Mutating a minibinder against a DUF2383 domain-containing protein

The target, a DUF2383 domain-containing protein from Flavobacteriia, or possibly one domain of it: MKQTTAEAAREQSHIDIVNNLQGILEKNYDAEEGYKEAMLKADNSYLKDYLKNKAATRATFATEISDIILKLNETPKESGSTKGSIHRTWMSIKDAFSSNSDEGILEECIRGDKASIEEYNEVMENQAFPVEITSVLTNQLLQVKKSVNDIKKIEDLF

The starting binder, a minibinder of 64 residues: DRSRSRRLEFRFEKPRLLFIFLRFVAPAIQRAENSGGENRRRQRRHAIFLIRRVFRLEIFLFGP

Structure prediction before any mutation:
């Protein structure tokens, strides 16, 4: 069966949408792991609780994106980037852990959140998603933005 | 109010796990039961994966 030009365009759009969602999914798995590592290194109990909640939030985002990919009849990835790739998003957070400063850990986690905001913006600017998918991604983006706006320094956790 | 701050943060963690189970795991199980072929296999794998994630998150949030 020969594929029409319109059918080819829809097939390519599906491929692009899924690939971009898999990319965001990977980023959220990476962020979840980053917050877990930060939590293990943090000393202050309020900071530990904040980091636990951030990890849980990213796990929820990953679950939401996985569900979308599954509804598109594709198999969602089940883990983040390879070890080499994970360092690009959260490498500075790992370096901050060696300093063992709670303030430093929080600062680097906020930097990771800001990177996520840029990644979400980049994907949504370069890929047209159906409105149902855009709604989910926008809600996730707004949650990350609110977190960065509400918590800027360790005193904000008290 | 330090006491109020701490209580709010702890409470948030438990409702989140239940929310994940009710919102995503249960429907995934139901979709797997109502599907066939490759889609059934996909849905079943996803449901198992979500159950494992909820378990790992519970250990992380409330373990040593």

The site is a mostly helical surface where the target's small A55, A56, A59 and T63 lie among charged residues such as E32, K52 and D67. The binder lays two helices across it, the first carrying F12, R16 and F24, the second running through R42, R53 and L61. Every structure and binding outcome here comes from computation, and none has been measured. Each trial mutates the baseline, meaning the best binder so far.

Trial 1 makes F12→Y, adding a hydroxyl to a ring that rests on the target's N53. Of the baseline and this variant, neither is predicted to be the better binder, so F12 stays. The tyrosine has no lasting contact, which suggests that the ring's contact with N53 contributes little.

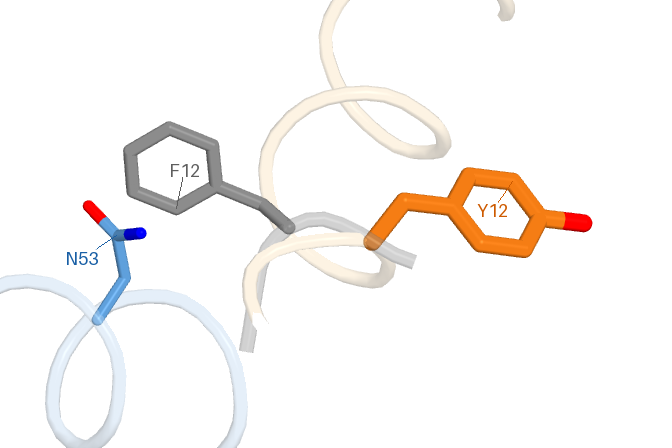
F12→Y beside the target's N53, with the old side chain in gray, the new one in orange and the target residue in blue. Throughout, dashed lines are the polar contacts of just the one model drawn; the text goes by what most predictions agree on, which may be fewer bonds.

Trial 2 makes R2→S, replacing an arginine that has no regular partner on the target. The mutation is expected to leave affinity about the same and is not kept. Serine finds no partner either, so the charge seems dispensable in this design.

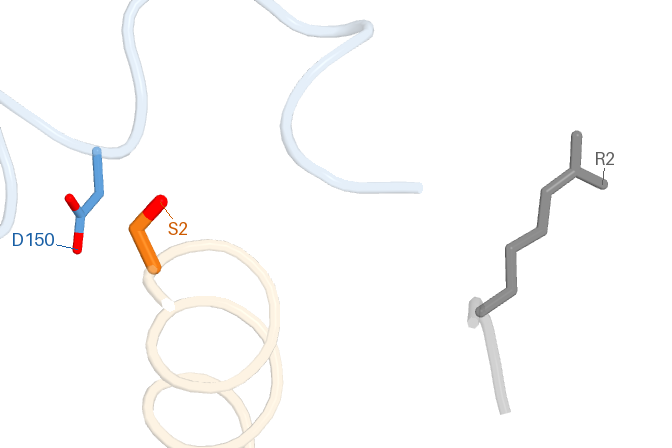
R2→S near the target's D150, with the old binder laid onto the new pose.

Trial 3 makes R6→W at another arginine without a stable contact. Once it is made, the modelled interaction is strengthened, and the variant becomes the baseline. The tryptophan lies against the target's Y46, D49, Y50, I151 and L157, and its broad ring probably helps by covering this largely hydrophobic patch. Elsewhere, binder R2 reaches target D150, and binder E13 hydrogen-bonds to target N53.

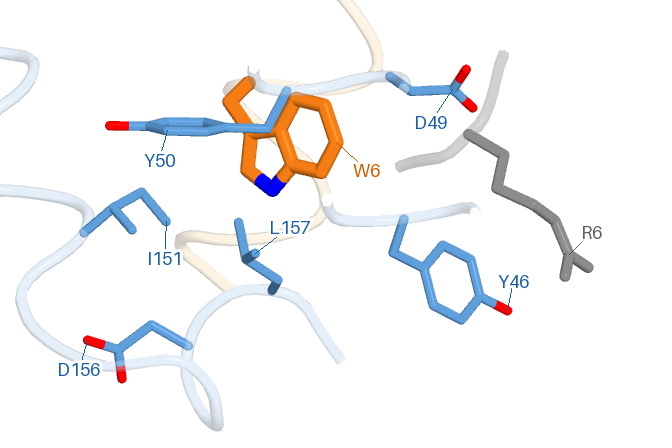
R6→W among the target's Y46, D49, Y50, I151 and L157, with the old binder laid onto the new pose.

Trial 4 makes P64→N at the binder's C terminus, where proline does not engage the target. Neither design emerges as the better predicted binder, and the baseline stands. The asparagine meets the target's M39, apparently too small a gain to matter alone.

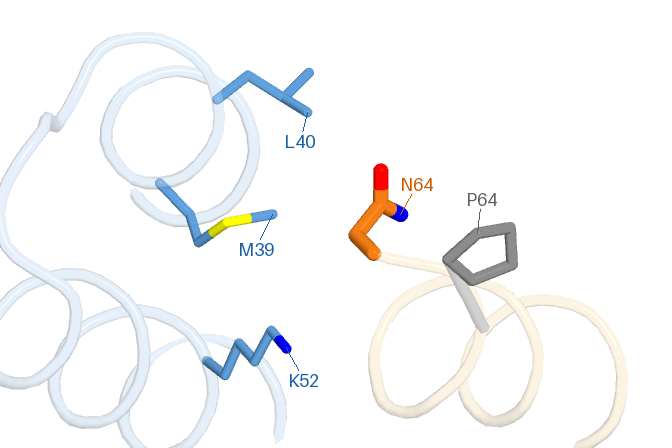
P64→N with the target's M39, L40 and K52.

Trial 5 makes F24→A, removing a ring that lies across the target's T63, E64 and D67. Incorporating it is predicted to reduce affinity, so F24 stays. Alanine only grazes T63, and binder R16 loses its hold on target A56 and T57. The ring likely supplies contact area and helps seat the first helix.

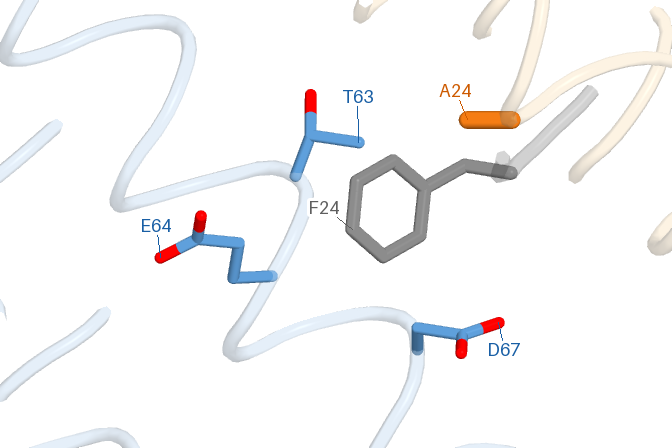
F24→A with the target's T63, E64 and D67.

Trial 6 combines I20→V, H46→F and P64→N. Beforehand, I20 rests on the target's T60, H46 touches its S66 and L70, and P64 is unengaged. With all three made, the computed interaction is strengthened, and they enter the baseline together.

F46 keeps the histidine's partners and adds target D67 and P76, while V20 only brushes target T60 and T63. N64 touches target M39 and forms a backbone hydrogen bond to target K52, though binder W6 loses contact with target Y46 and D49. A less polar ring plausibly suits the leucine and proline around position 46. Still, no single mutation can take the credit, and P64→N alone is neutral in trial 4.

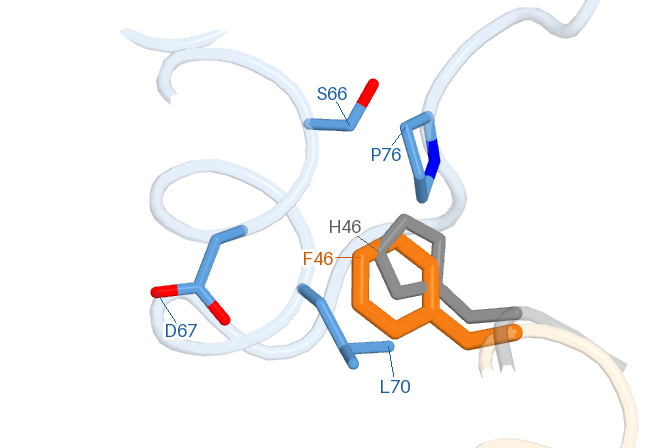
H46→F with the target's S66, D67, L70 and P76.

Trial 7 makes N39→V at a second-helix position with no persistent target contact. The prediction favors neither the baseline nor the variant, so N39 remains. Valine also stays clear of the target, which probably leaves its hydrophobic surface nothing to cover.

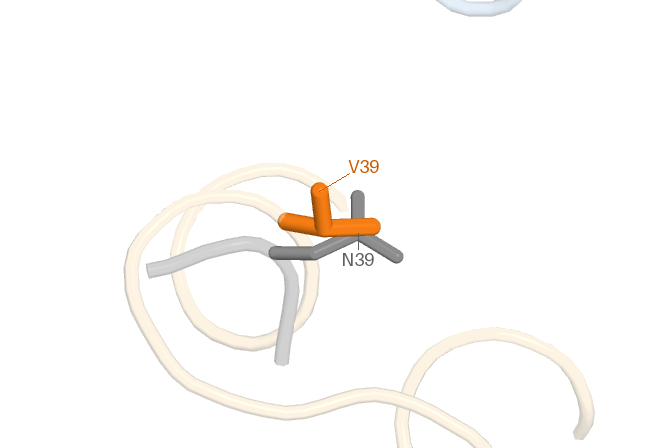
N39→V, with no target residue close enough to be drawn.

Trial 8 makes F24→L, putting an aliphatic side chain in place of the ring on target T63, E64 and D67. This is predicted to reduce affinity sharply and is dropped. Leucine retains only T63, and binder R16 again parts from target A56 and T57. Together with the alanine result, this suggests that the position needs a broad, flat ring, and that hydrophobicity alone is insufficient. The contacts do not explain why leucine costs so much.

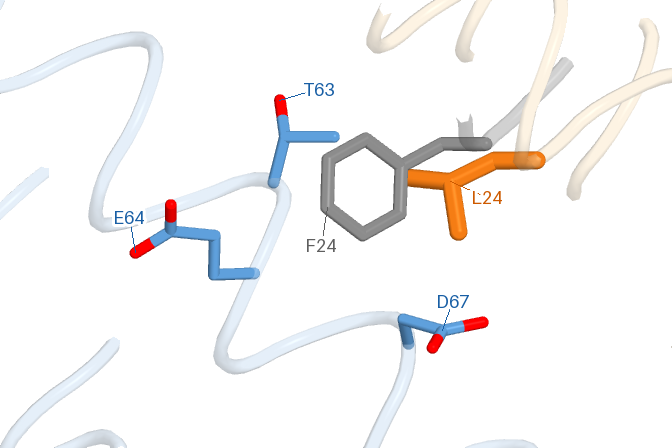
F24→L with the target's T63, E64 and D67.

Trial 9 makes Q43→W where glutamine just reaches the target's L70. With tryptophan in place, the modelled interaction is preserved at about the baseline's level, and Q43 stays. The ring leans on target L70 and K71, but binder F46 loses target P76, so gains and losses may cancel.

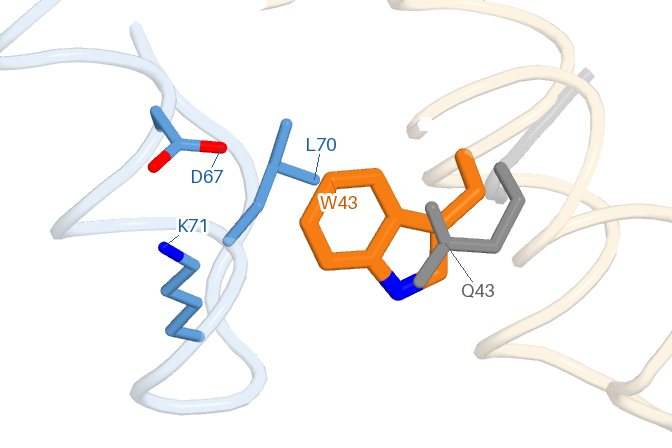
Q43→W with the target's D67, L70 and K71.

Trial 10 makes L61→D. The leucine sits against the target's K52 and A56, and its backbone hydrogen-bonds to K52. Of the two designs, the baseline is by far the better predicted binder. Aspartate keeps the backbone bond but loses the side-chain packing, and it forms no salt bridge with the lysine. What K52 offers a side chain here is probably its hydrocarbon stem.

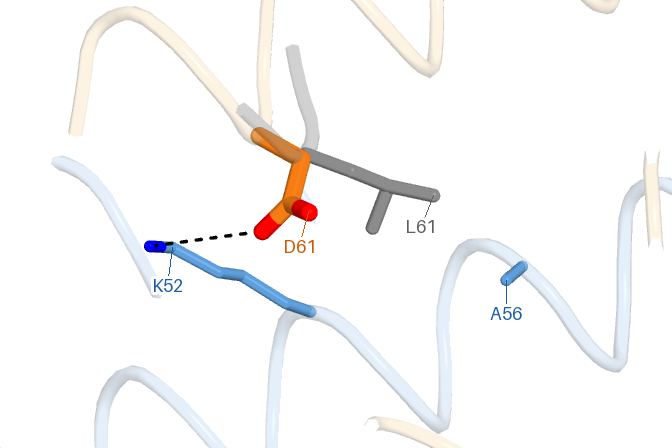
L61→D with the target's K52 and A56.

Trial 11 makes W6→R, restoring the starting residue at a position that has no consistent target contact in the current baseline. The reversal is expected to reduce affinity, so W6 stays. Arginine makes no steady contact either, and these contacts leave the loss unexplained. The result does agree with trial 3 in preferring tryptophan.

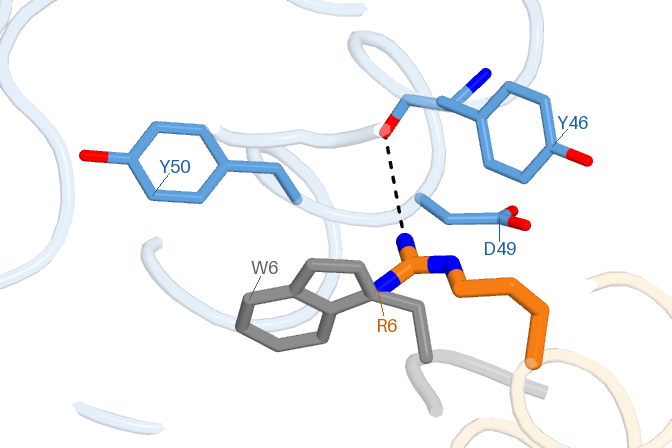
W6→R near the target's Y46, D49 and Y50, with the old binder laid onto the new pose.

Trial 12 makes L61→V, shortening the side chain that meets target K52 and A56. Once it is made, the computed interaction is undermined, and L61 is retained. Valine holds only the backbone bond to K52. Since it is nonpolar too, the likely problem is its shorter reach or its branching near the backbone.

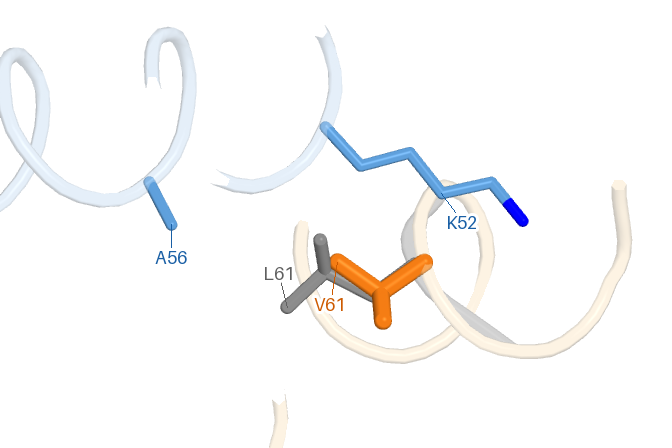
L61→V with the target's K52 and A56.

Trial 13 makes L61→A, leaving a methyl group where leucine touches target K52 and A56. The better predicted binder is the baseline, by a wide margin. Again the backbone bond survives and the packing disappears. Alanine favors helices, so lost nonpolar contact is the simplest explanation shared by aspartate, valine and alanine.

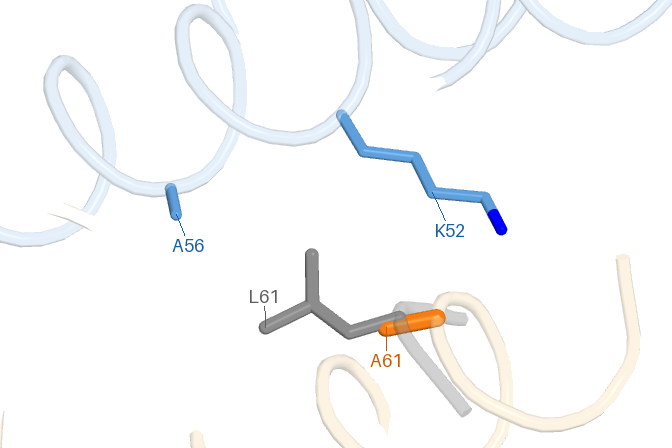
L61→A with the target's K52 and A56.

Trial 14 combines F49→L, L50→V and R53→P. In the baseline, F49 touches target E78, L50 touches target T63, and R53 lies on target Y29 while forming a salt bridge with target E32. Incorporating the set is predicted to reduce affinity greatly, and it is discarded. The variant cannot be placed reliably on the target, so its contacts are unknown. Proline is a natural suspect, since it removes the charge and disrupts helices, but the trial does not isolate it.

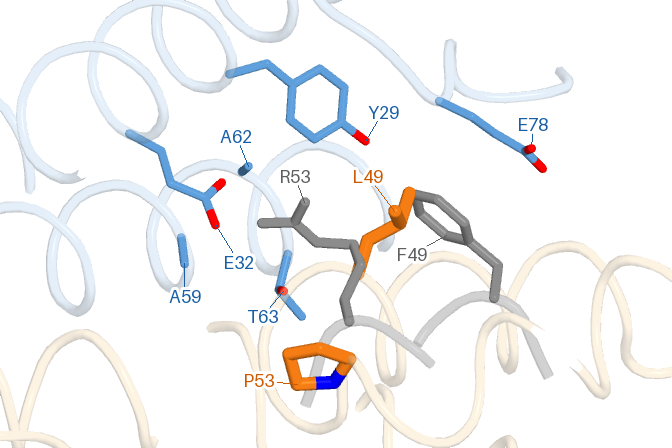
R53→P and F49→L near the target's Y29, E32, T63 and E78, with the variant laid onto the earlier design's pose.

Trial 15 makes V20→D where valine lightly touches the target's T60 and T63. With this change, the modelled interaction is weakened, and V20 stays. Aspartate just brushes T60. A carboxylate here may lose some of its surrounding water without finding a positive partner in return.

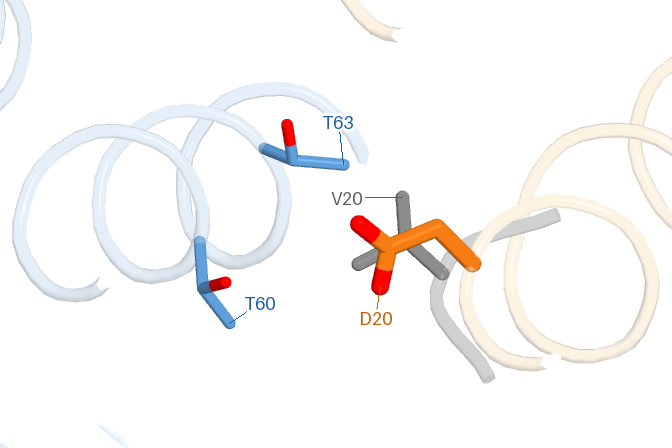
V20→D with the target's T60 and T63.

Trial 16 makes R45→K at an arginine with no settled contact in the baseline. Neither design is predicted to bind better, so R45 remains. Lysine skims the target's E78, and keeping a long, positive side chain presumably changes little.

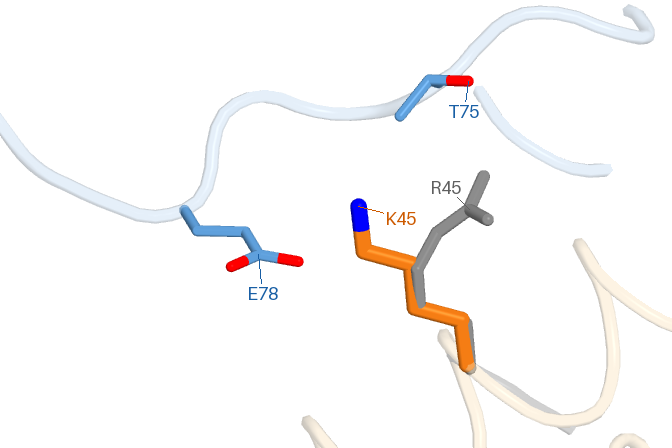
R45→K with the target's T75 and E78.

Trial 17 combines E13→M, F49→L and L61→H. E13 hydrogen-bonds to target N53, F49 rests on target E78, and L61 meets target K52 and A56. Together the mutations are expected to lower affinity steeply, and none is kept. No trustworthy binding pose emerges. The other results at position 61 cast suspicion on histidine, but F49→L also appears in trial 14, and the blame cannot be divided.

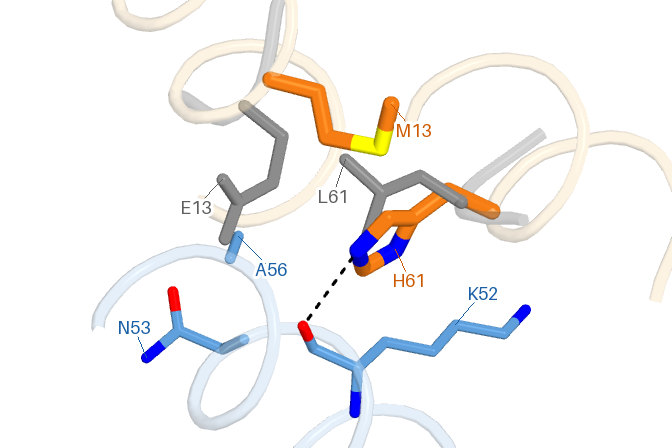
L61→H and E13→M with the target's K52, N53 and A56.

Trial 18 makes L57→A, trimming a leucine that sits on the target's A56. Once it is made, the predicted interaction is severely undermined, so L57 stays. Alanine no longer reaches the target, and binder E13 and R16 lose their hydrogen bonds to target N53 and T57. Where the target's side chain is so small, the binder probably has to supply the bulk that fills the space between helices.

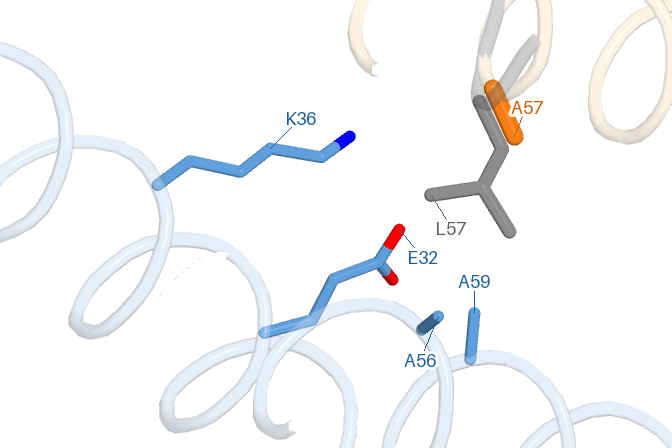
L57→A with the target's E32, K36, A56 and A59.

Trial 19 makes Q43→N, shortening an amide side chain that grazes the target's L70. Of the two, the variant is the better predicted binder and becomes the baseline. Asparagine touches L70 just as lightly, so the local contacts do not explain the gain. Far from the mutation, binder W6 regains target Y46 and D49, and binder S3 hydrogen-bonds to the backbone of target F158, which may reflect a small shift in how the binder sits.

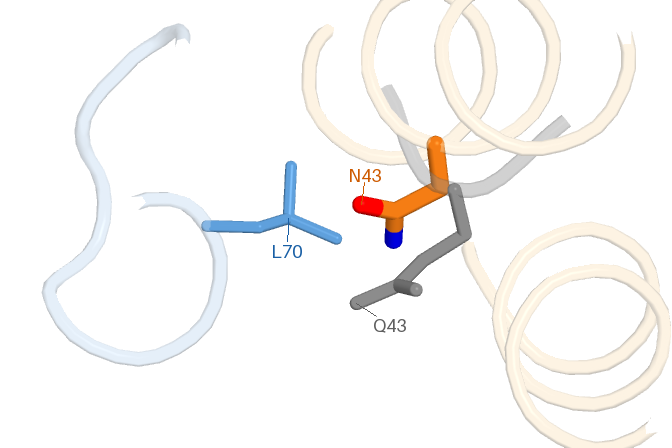
Q43→N with the target's L70.

The best design overall carries R6→W, I20→V, Q43→N, H46→F and P64→N. It is predicted to bind far better than the starting design, and its interface is modelled with confidence.

Its sequence: DRSRSWRLEFRFEKPRLLFVFLRFVAPAIQRAENSGGENRRRNRRFAIFLIRRVFRLEIFLFGN

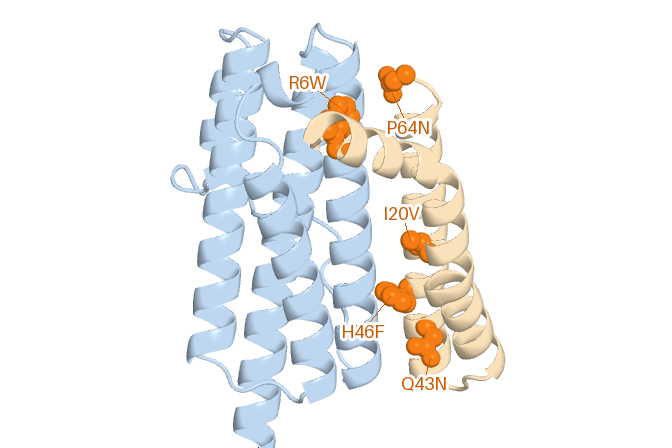
The whole final complex, with the target in pale blue, the binder in pale orange and the side chains that differ from the start as orange spheres.

Against this target, the predictions favor nonpolar side chains of a particular size and shape along both binder helices. The clearest preferences are for leucine at 57 and 61, covering the target's A56, A59 and K52, and for phenylalanine at 24, across its T63, E64 and D67. Tryptophan at 6 extends the interface to the target's patch around Y46, Y50, I151 and L157. Phenylalanine at 46, valine at 20 and asparagine at 64 are favored as a group, and asparagine at 43 is favored for no clear structural reason.

Polar contacts surround this packing in the final model. Binder R31, R45 and R53 form salt bridges with target D67, E78 and E32 respectively, and binder E13 and R16 hydrogen-bond to target N53 and T57. Their individual worth is not established, nor is that of the binder's F49 and F60 rings, which also lie on the target.

The predictions argue against shrinking binder positions 24, 57 or 61, placing aspartate at 20 or 61, or returning to arginine at 6. Proline within the second helix is also best avoided, though that evidence comes from a combined change. Extra contact at the rim, as with tryptophan at 43, does not by itself improve predicted binding.